Designing a minibinder against a Bacillales dihydrofolate reductase family protein

The target is a dihydrofolate reductase family protein from Bacillales, and the sequence used may be one domain of it.

Target sequence: MNREVVLYIACSLDGYIAREDGEIDWLTSLDAPDTGYEAFYRTIDTVVMGRKTYDDIFTLADEYPYQGKMGYVYSRSKTGRDENVTFVNEDLASFVKGLKAKEGKNIWIVGGSGVITPLMKEAMIDRLIVTYAPVALGGGVPLFPQGLEQRFSLQKSDRYGPFVQMEYKLCRTL

The site combines largely nonpolar strand residues with helices and loops that carry several acidic side chains. The binder is a 65-residue miniprotein.

Starting binder: MKLLLKIRMYDIDKGEHYDLYVYEDDDGDKYLAYKYDDEDEIEFDGKLSEEEYDKYAWLFDMMLH

Structure prediction before any mutation:
């Protein structure tokens, strides 16, 4: 099975993943849906995240949450490995392309925008699994960077109460 | 107990934020706790099912992006 780079994320109806200050009160004020998170998590063997996201984890948890997965943290200043992850101090898109060439399960881009945006611009995110919350924000941090035009093929859609989850695969032709 | 995740929540009915905590004991059982911003004490609520935990694990990851 070919490995895919997957973005698994929530946004508002109008395509924002957070308010400008990073707040997600619009999401946490709703009853959390059953999004099939456990089933998704079993499909991946690798996580990739930015350094800020990695550091933030330890303000919010006693232990690294992605045990049993290969972990990579993109950093321009850190190299080597700690007890949880390997630090990546090279071109991110080239590194992810190298991961895709290996055998394994899917690769989850956890976040933040510092890894999502450049990978999207390089067409390195193969699959979007987006959960749409029933709210329009009118502004904030966009899921898609300005000026990006890419085509996707709908693979699956599911309703979870007032939420809709859509799964899209990137169209690489044309 | 160890802290598995902490999530910044918004209670729309009260118009205020609270912190939600999920703790794990040595047997792997998970427990819910919370603390409203205007209160001094963490309040423990009870044991979580795997299904309930998955919802909070999802929210935790959404907060990290």
């Amino acid at each position: 099975m070919n490995r895919e780079v997957v973005l698994y994320i929530a946004c508002s109806l109008d395509g924002y993943i957070a308010r400008e200050d990073g707040e997600i009160d619009w999401l946490t004020s709703l009853d959390a849906p059953d999004t099939g998170y456990e089933a998704f998590y079993r499909t991946i063997d690798t996580v990739v995240m930015g350094r800020k996201t990695y550091d933030d984890i330890f303000t919010l948890a006693d232990e690294y949450p992605y045990q049993g997965k290969m972990g990579y943290v993109y950093s321009r200043s850190k190299t080597g490995r700690d007890e949880n992850v390997t630090f990546v101090n090279e071109d991110l898109a080239s590194f992810v392309k190298g991961l895709k060439a290996k055998e394994g399960k899917n690769i989850w881009i956890v976040g933040g925008s510092g890894v999502i945006t450049p990978l999207m611009k390089e067409a390195m995110i193969d699959r979007l699994i987006v959960t749409y919350a029933p709210v329009a924000l009118g502004g904030g941090v966009p899921l898609f960077p300005q000026g990006l035009e890419q085509r996707f093929s709908l693979q699956k859609s599911d309703r979870y109460g007032p939420f809709v989850q859509m799964e899209y695969k990137l169209c690489r032709t044309l | 107990m160890k802290l598995l995740l902490k999530i910044r929540m918004y209670d729309i009915d009260k118009g205020e934020h609270y912190d939600l905590y999920v703790y794990e004991d040595d047997d792997g059982d998970k427990y819910l706790a919370y603390k409203y911003d205007d209160e001094d004490e963490i309040e423990f609520d009870g044991k979580l099912s795997e299904e309930e935990y998955d919802k909070y694990a999802w929210l935790f990851d959404m907060m990290l992006h």

The binder's C-terminal helix lies against target Y8, I9, A10, L27, Y37 and W108, while its first strand pairs with the target backbone at L60 and D62 and runs on toward target T28 and S29. All structures and binding effects here are computed, with no experimental measurement behind them. Each step makes one or two swaps in the parent sequence, meaning the best design so far, and is compared with it.

1. A57->R, in the binder's helix, ranks about the same as the parent sequence and is not kept. Alanine rests against target Y37. Arginine holds that contact, reaches target P65, and hydrogen-bonds to both Y37 and the P65 backbone. The cost of ordering a long, flexible side chain may offset what these bonds offer.

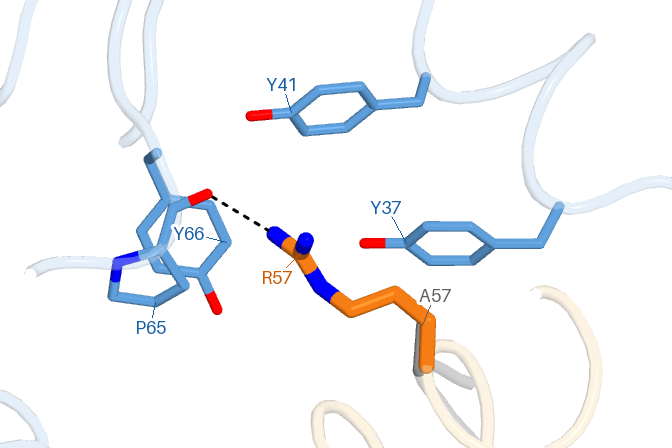
A57->R near target Y37, Y41, P65 and Y66, with the old side chain in gray, the new one in orange and target residues in blue. Only one of the repeated predictions is pictured each time, with dashes for its possible hydrogen bonds; the text follows the consensus of the predictions, so the two can differ.

2. With Y10->L in the first strand and L64->T at the end of the helix, the modelled interaction gets weaker, and both are dropped. Leucine preserves the tyrosine's contacts with target D25, T28 and S29. Threonine keeps the backbone hydrogen bond to target T53 but no longer reaches target I57, and binder H17 loses its bond to target E23. Lost nonpolar contact at position 64 is a plausible cause, though the swaps are not separated.

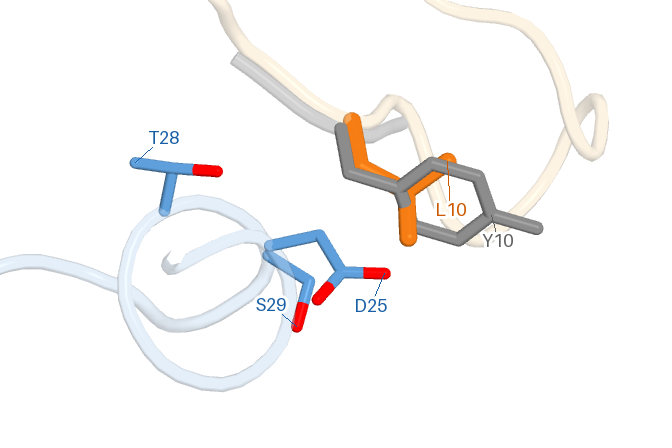
Y10->L beside target D25, T28 and S29.

3. L5->P and R8->K, both in the first strand, bring a large predicted loss and are discarded. Both original residues only graze the target, and the lysine actually adds a salt bridge to target E23. The contacts therefore explain little. Proline lacks an amide hydrogen and fits poorly in a strand, so it may disturb the segment that pairs with the target, but it is never tested alone.

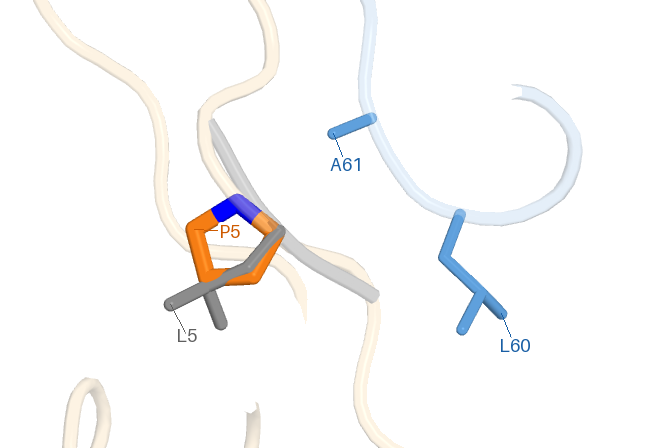
L5->P next to target L60 and A61.

4. F60->G, in the helix, makes the design less likely to bind, by the model, so the phenylalanine stays. Its ring lies against target L60, whereas glycine makes no lasting contact. New contacts from binder L64 to target T53 and V110 do not make up the difference. Glycine probably costs both nonpolar surface and helix stability.

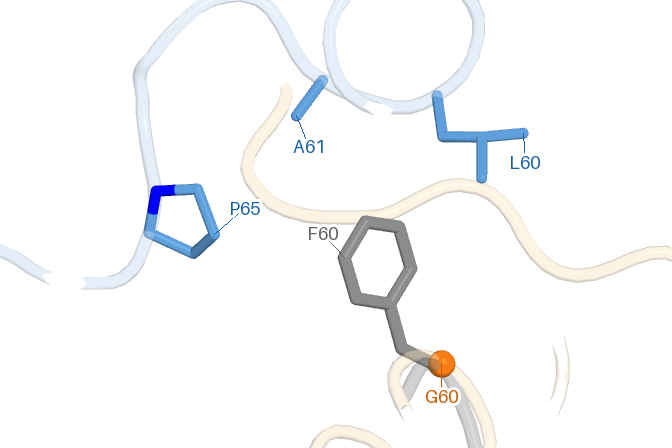
F60->G with target L60, A61 and P65.

5. The pair L4->F, in the first strand, and D54->S, in the helix, ranks worse and is set aside. Either residue at position 4 only brushes target L60 and A61. Serine removes a negative charge near target E38 and hydrogen-bonds to target D34 and the E38 backbone, which looks favorable. However, binder K55 loses its packing against target D34, and binder W58 shifts from target P33 to A32. The contacts give no clear cause for the result.

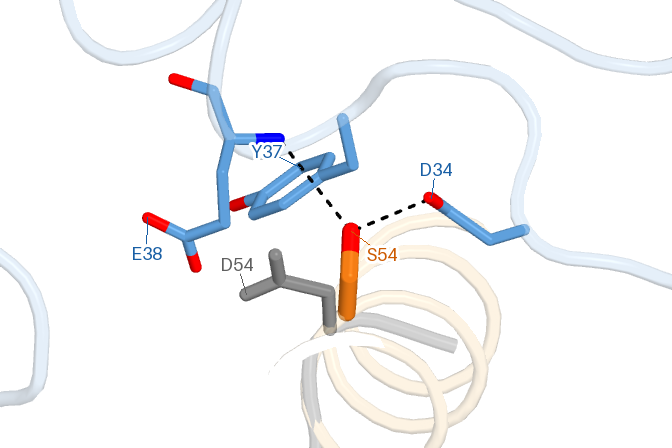
D54->S among target D34, Y37 and E38.

6. L3->V in the first strand and L59->K in the helix give what is expected to be a weaker binder, and neither is retained. Valine maintains the backbone hydrogen bonds to target D62 but gives up packing against target A61 and D62. Lysine leaves the nonpolar target residues L27 and A32 to bond with the backbone of target T28 and L30. Each swap sacrifices leucine packing, so either could be responsible.

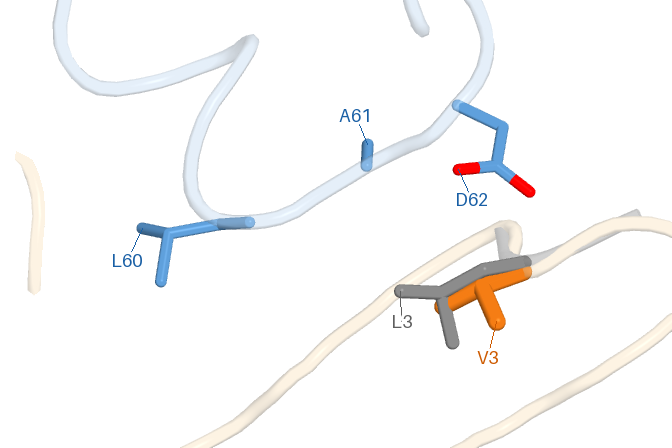
L3->V alongside target L60, A61 and D62.

7. W58->F, in the helix, leaves the ranking essentially unchanged, and the parent sequence keeps its tryptophan. The indole sits among target Y8, A10, L27, P33, T35, Y37 and T131. Phenylalanine reaches all of these except L27, so in this background a smaller aromatic ring seems to fill the pocket adequately.

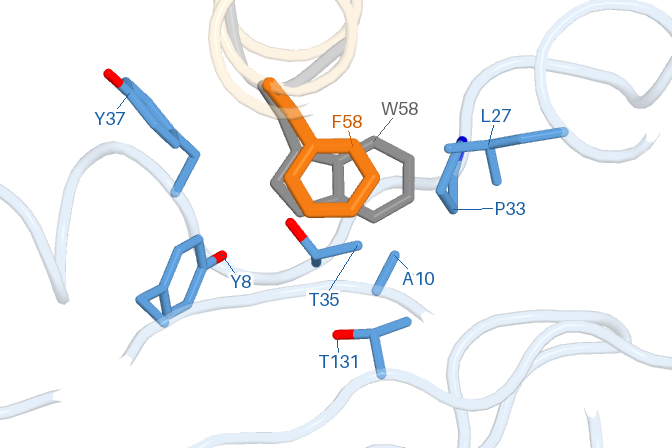
W58->F surrounded by target Y8, A10, L27, P33, T35, Y37 and T131.

8. K2->R, at the start of the first strand, makes no appreciable difference to predicted binding and is not adopted. Both side chains lie against target E63 and form a salt bridge with it, so either positive residue appears to serve.

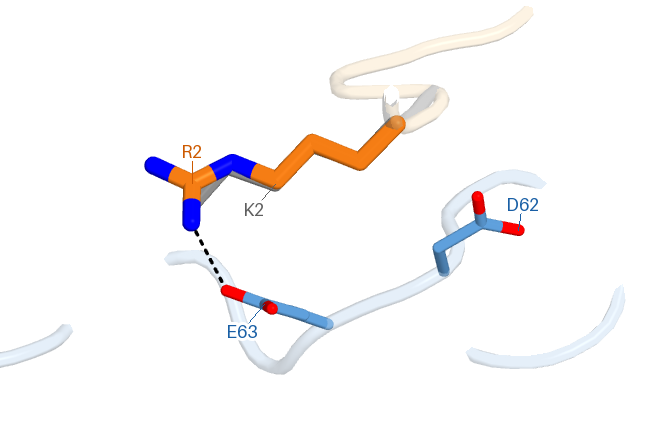
K2->R near target D62 and E63.

9. Combining Y10->F in the first strand with A57->M in the helix ranks level with the parent sequence, which stands. Phenylalanine reproduces the contacts with target D25, T28 and S29, suggesting that the tyrosine hydroxyl contributes little. Methionine extends from target Y37 to P65, as arginine does in step 1, and again the longer reach brings no evident benefit.

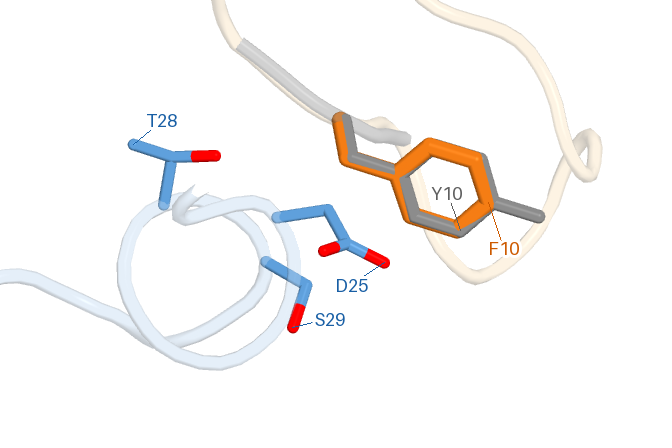
Y10->F beside target D25, T28 and S29.

10. With M63->Q in the helix and H65->Q at the C-terminus, the modelled interaction gets stronger, and this becomes the parent sequence. Binder Q63 stays against target I24 but loses the methionine's contact with target L60. Binder Q65 retains the histidine's packing against target I9 and I17 and adds hydrogen bonds to the backbone of target A10 and I17. A flexible amide that both donates and accepts is well suited to such backbone groups. That is an attractive explanation, but the credit belongs to the pair, and binder F60 also gains contact with target P65.

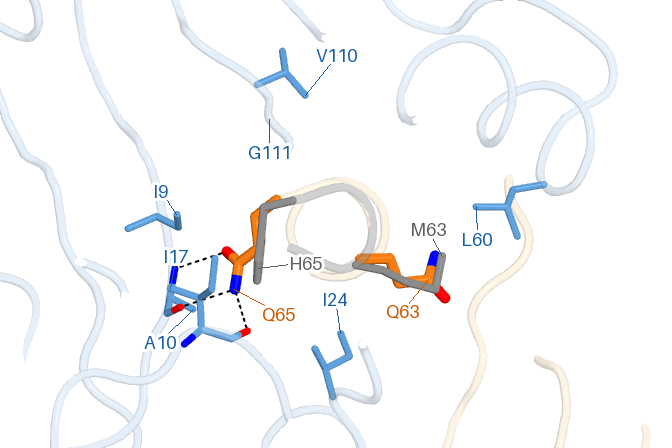
H65->Q and M63->Q with target I9, A10, I17, I24, L60, V110 and G111.

11. D61->A, in the helix, is a predicted gain and is carried forward. The aspartate hydrogen-bonds to target Y37 and Y66 and lies against those rings and target W108. Alanine keeps only the packing with Y37 and W108, and binder Q63 slips away from target I24. Burying a carboxylate among aromatic rings probably costs more in lost hydration than its hydrogen bonds return. Alanine also favors a helix more than aspartate does.

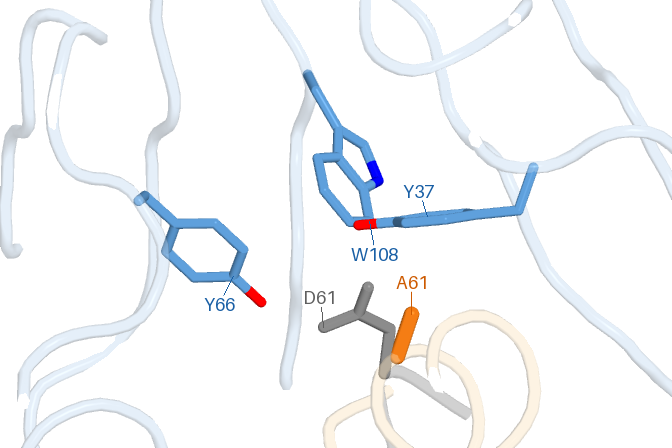
D61->A among target Y37, Y66 and W108.

12. E51->S, early in the helix, ranks about the same as the new parent sequence and is left out. Glutamate sits near the like-charged target D34, while serine has no persistent partner. The repulsion it removes is presumably mild, perhaps because water screens it.

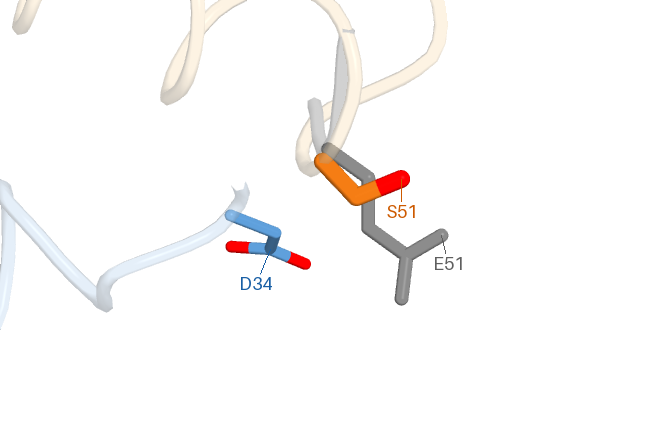
E51->S near target D34.

13. After L3->M in the first strand, the modelled interaction holds steady, and leucine remains. Packing moves from target A61 and D62 to target L60 and A61, with the backbone hydrogen bonds to D62 intact. Methionine seems to trade one patch for a comparable one.

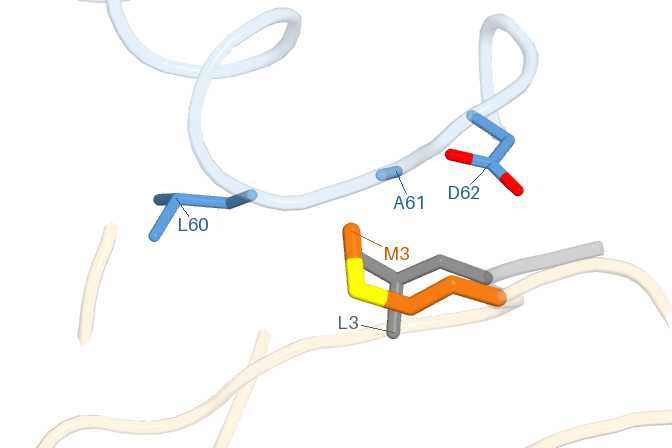
L3->M alongside target L60, A61 and D62.

14. M62->F, in the helix, is expected to give a weaker binder and is rejected. Methionine fits against target Y8, I9, A10 and L27. Phenylalanine leaves Y8 and spreads toward target I17, I24 and W26, while binder D54 loses its hydrogen bonds to the backbone of target Y37 and E38. The rigid ring touches more of the target but may shift how the helix sits, where flexible methionine can adapt.

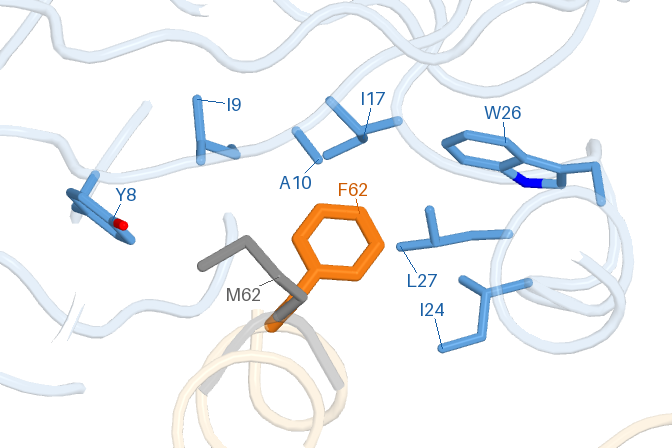
M62->F amid target Y8, I9, A10, I17, I24, W26 and L27.

15. K6->I in the first strand, together with W58->F in the helix, ranks worse, leaving the parent sequence as it is. Isoleucine preserves the packing and backbone pairing with target L60, but nearby binder L3 loses its backbone pairing with target D62. Phenylalanine now holds only target Y8, Y37 and T131, giving up A10, L27 and P33. Since W58->F alone is neutral in step 7, the cause could be K6->I, the combination or the changed background.

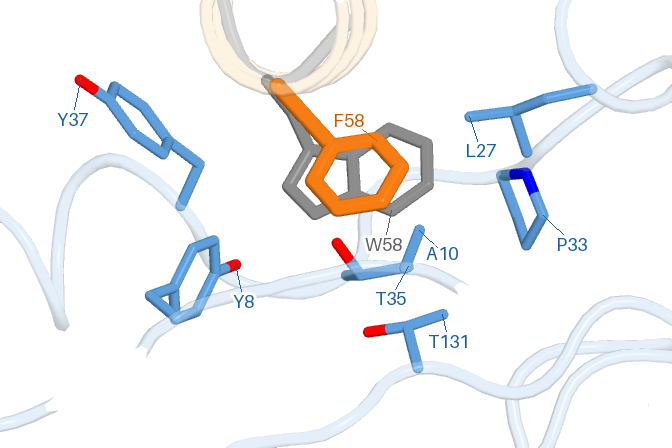
W58->F with target Y8, A10, L27, P33, T35, Y37 and T131.

16. E50->Q and W58->F, both in the helix, produce a predicted loss and are not kept. Position 50 goes from no stable contact to a marginal one with target E38. Phenylalanine loses target L27 and P33, and binder D54 lets go of the backbone of target Y37 and E38. Taken with step 15, this suggests that the current parent sequence depends more on tryptophan than the starting design does, though neither step isolates the swap.

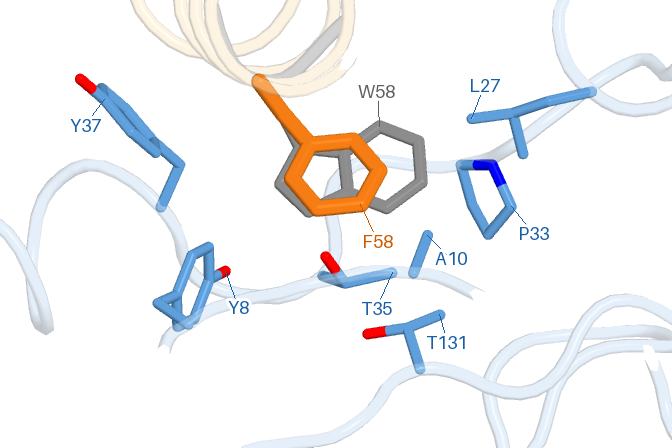
W58->F set against target Y8, A10, L27, P33, T35, Y37 and T131.

17. A61->I and L64->H, both in the helix, make the design far less likely to bind, by the model, and are discarded. Isoleucine adds target Y66 to the alanine's contacts with Y37 and W108. Histidine stays on target I57 but moves from T53 toward D56 and L60. Meanwhile binder Q65 loses its hydrogen bonds to the backbone of target A10 and I17. A beta-branched residue at 61, a more polar one at 64, or both may displace the end of the helix.

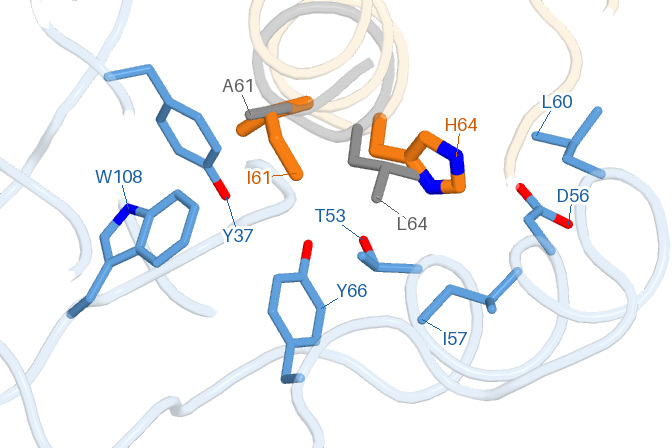
L64->H and A61->I with target Y37, T53, D56, I57, L60, Y66 and W108.

18. H17->Y, in the second strand, ranks on a par with the parent sequence and is not taken up. A hydrogen bond to target E23 gives way to packing against target D25, apparently an even exchange.

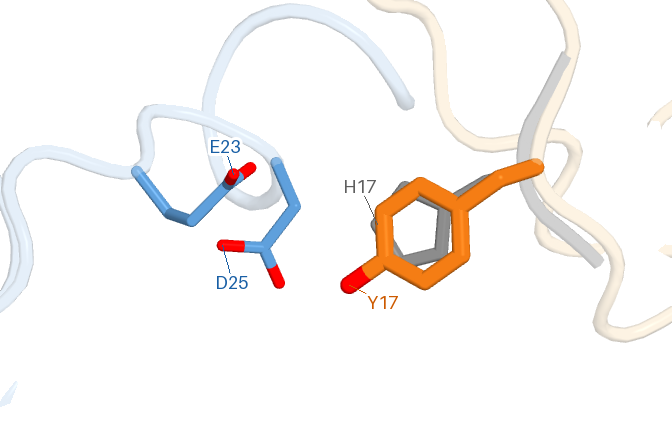
H17->Y near target E23 and D25.

The best design overall comes from step 11 and carries D61->A, M63->Q and H65->Q. It ranks better than the start, and its interface is predicted with confidence.

Final binder: MKLLLKIRMYDIDKGEHYDLYVYEDDDGDKYLAYKYDDEDEIEFDGKLSEEEYDKYAWLFAMQLQ

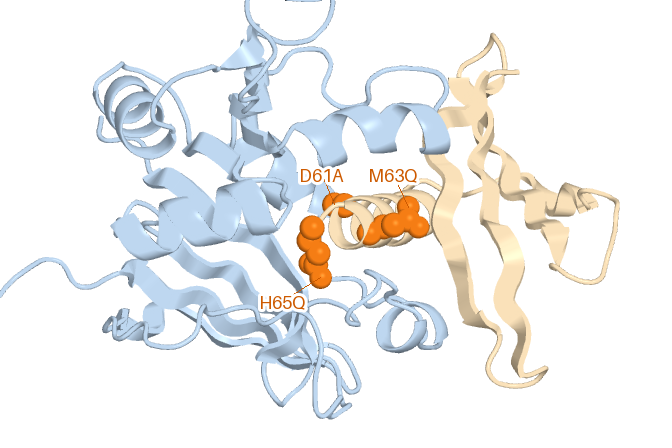
The final complex, with the target in pale blue, the binder in pale orange and the side chains that differ from the start as orange spheres.

The predictions favor a binder whose helix presents a closely fitted nonpolar face. That means an aromatic at 58, most safely tryptophan, for the pocket around target Y8 and Y37, and methionine over phenylalanine at 62. Binder F60 covers target L60 and P65, and a small, uncharged residue at 61 suits target Y37 and W108. On evidence from paired swaps, leucines are preferred at 59 and 64 and glutamines at 63 and 65, with Q65 bonding to the backbone of target A10 and I17.

Along the first strand, the favored designs keep binder positions 3 and 6 paired with the backbone of target D62 and L60, with leucine or methionine at 3 and lysine or arginine at 2 facing target E63. Binder positions 17, 51 and 57 tolerate the swaps tried without a predicted gain. The models argue against glycine at 60 and aspartate at 61, and, less certainly, against proline in the pairing strand, a branched side chain at 61 and polar replacements for the helix leucines. Extra contacts alone are a poor guide here, especially when the helix loses its existing hydrogen bonds along the way.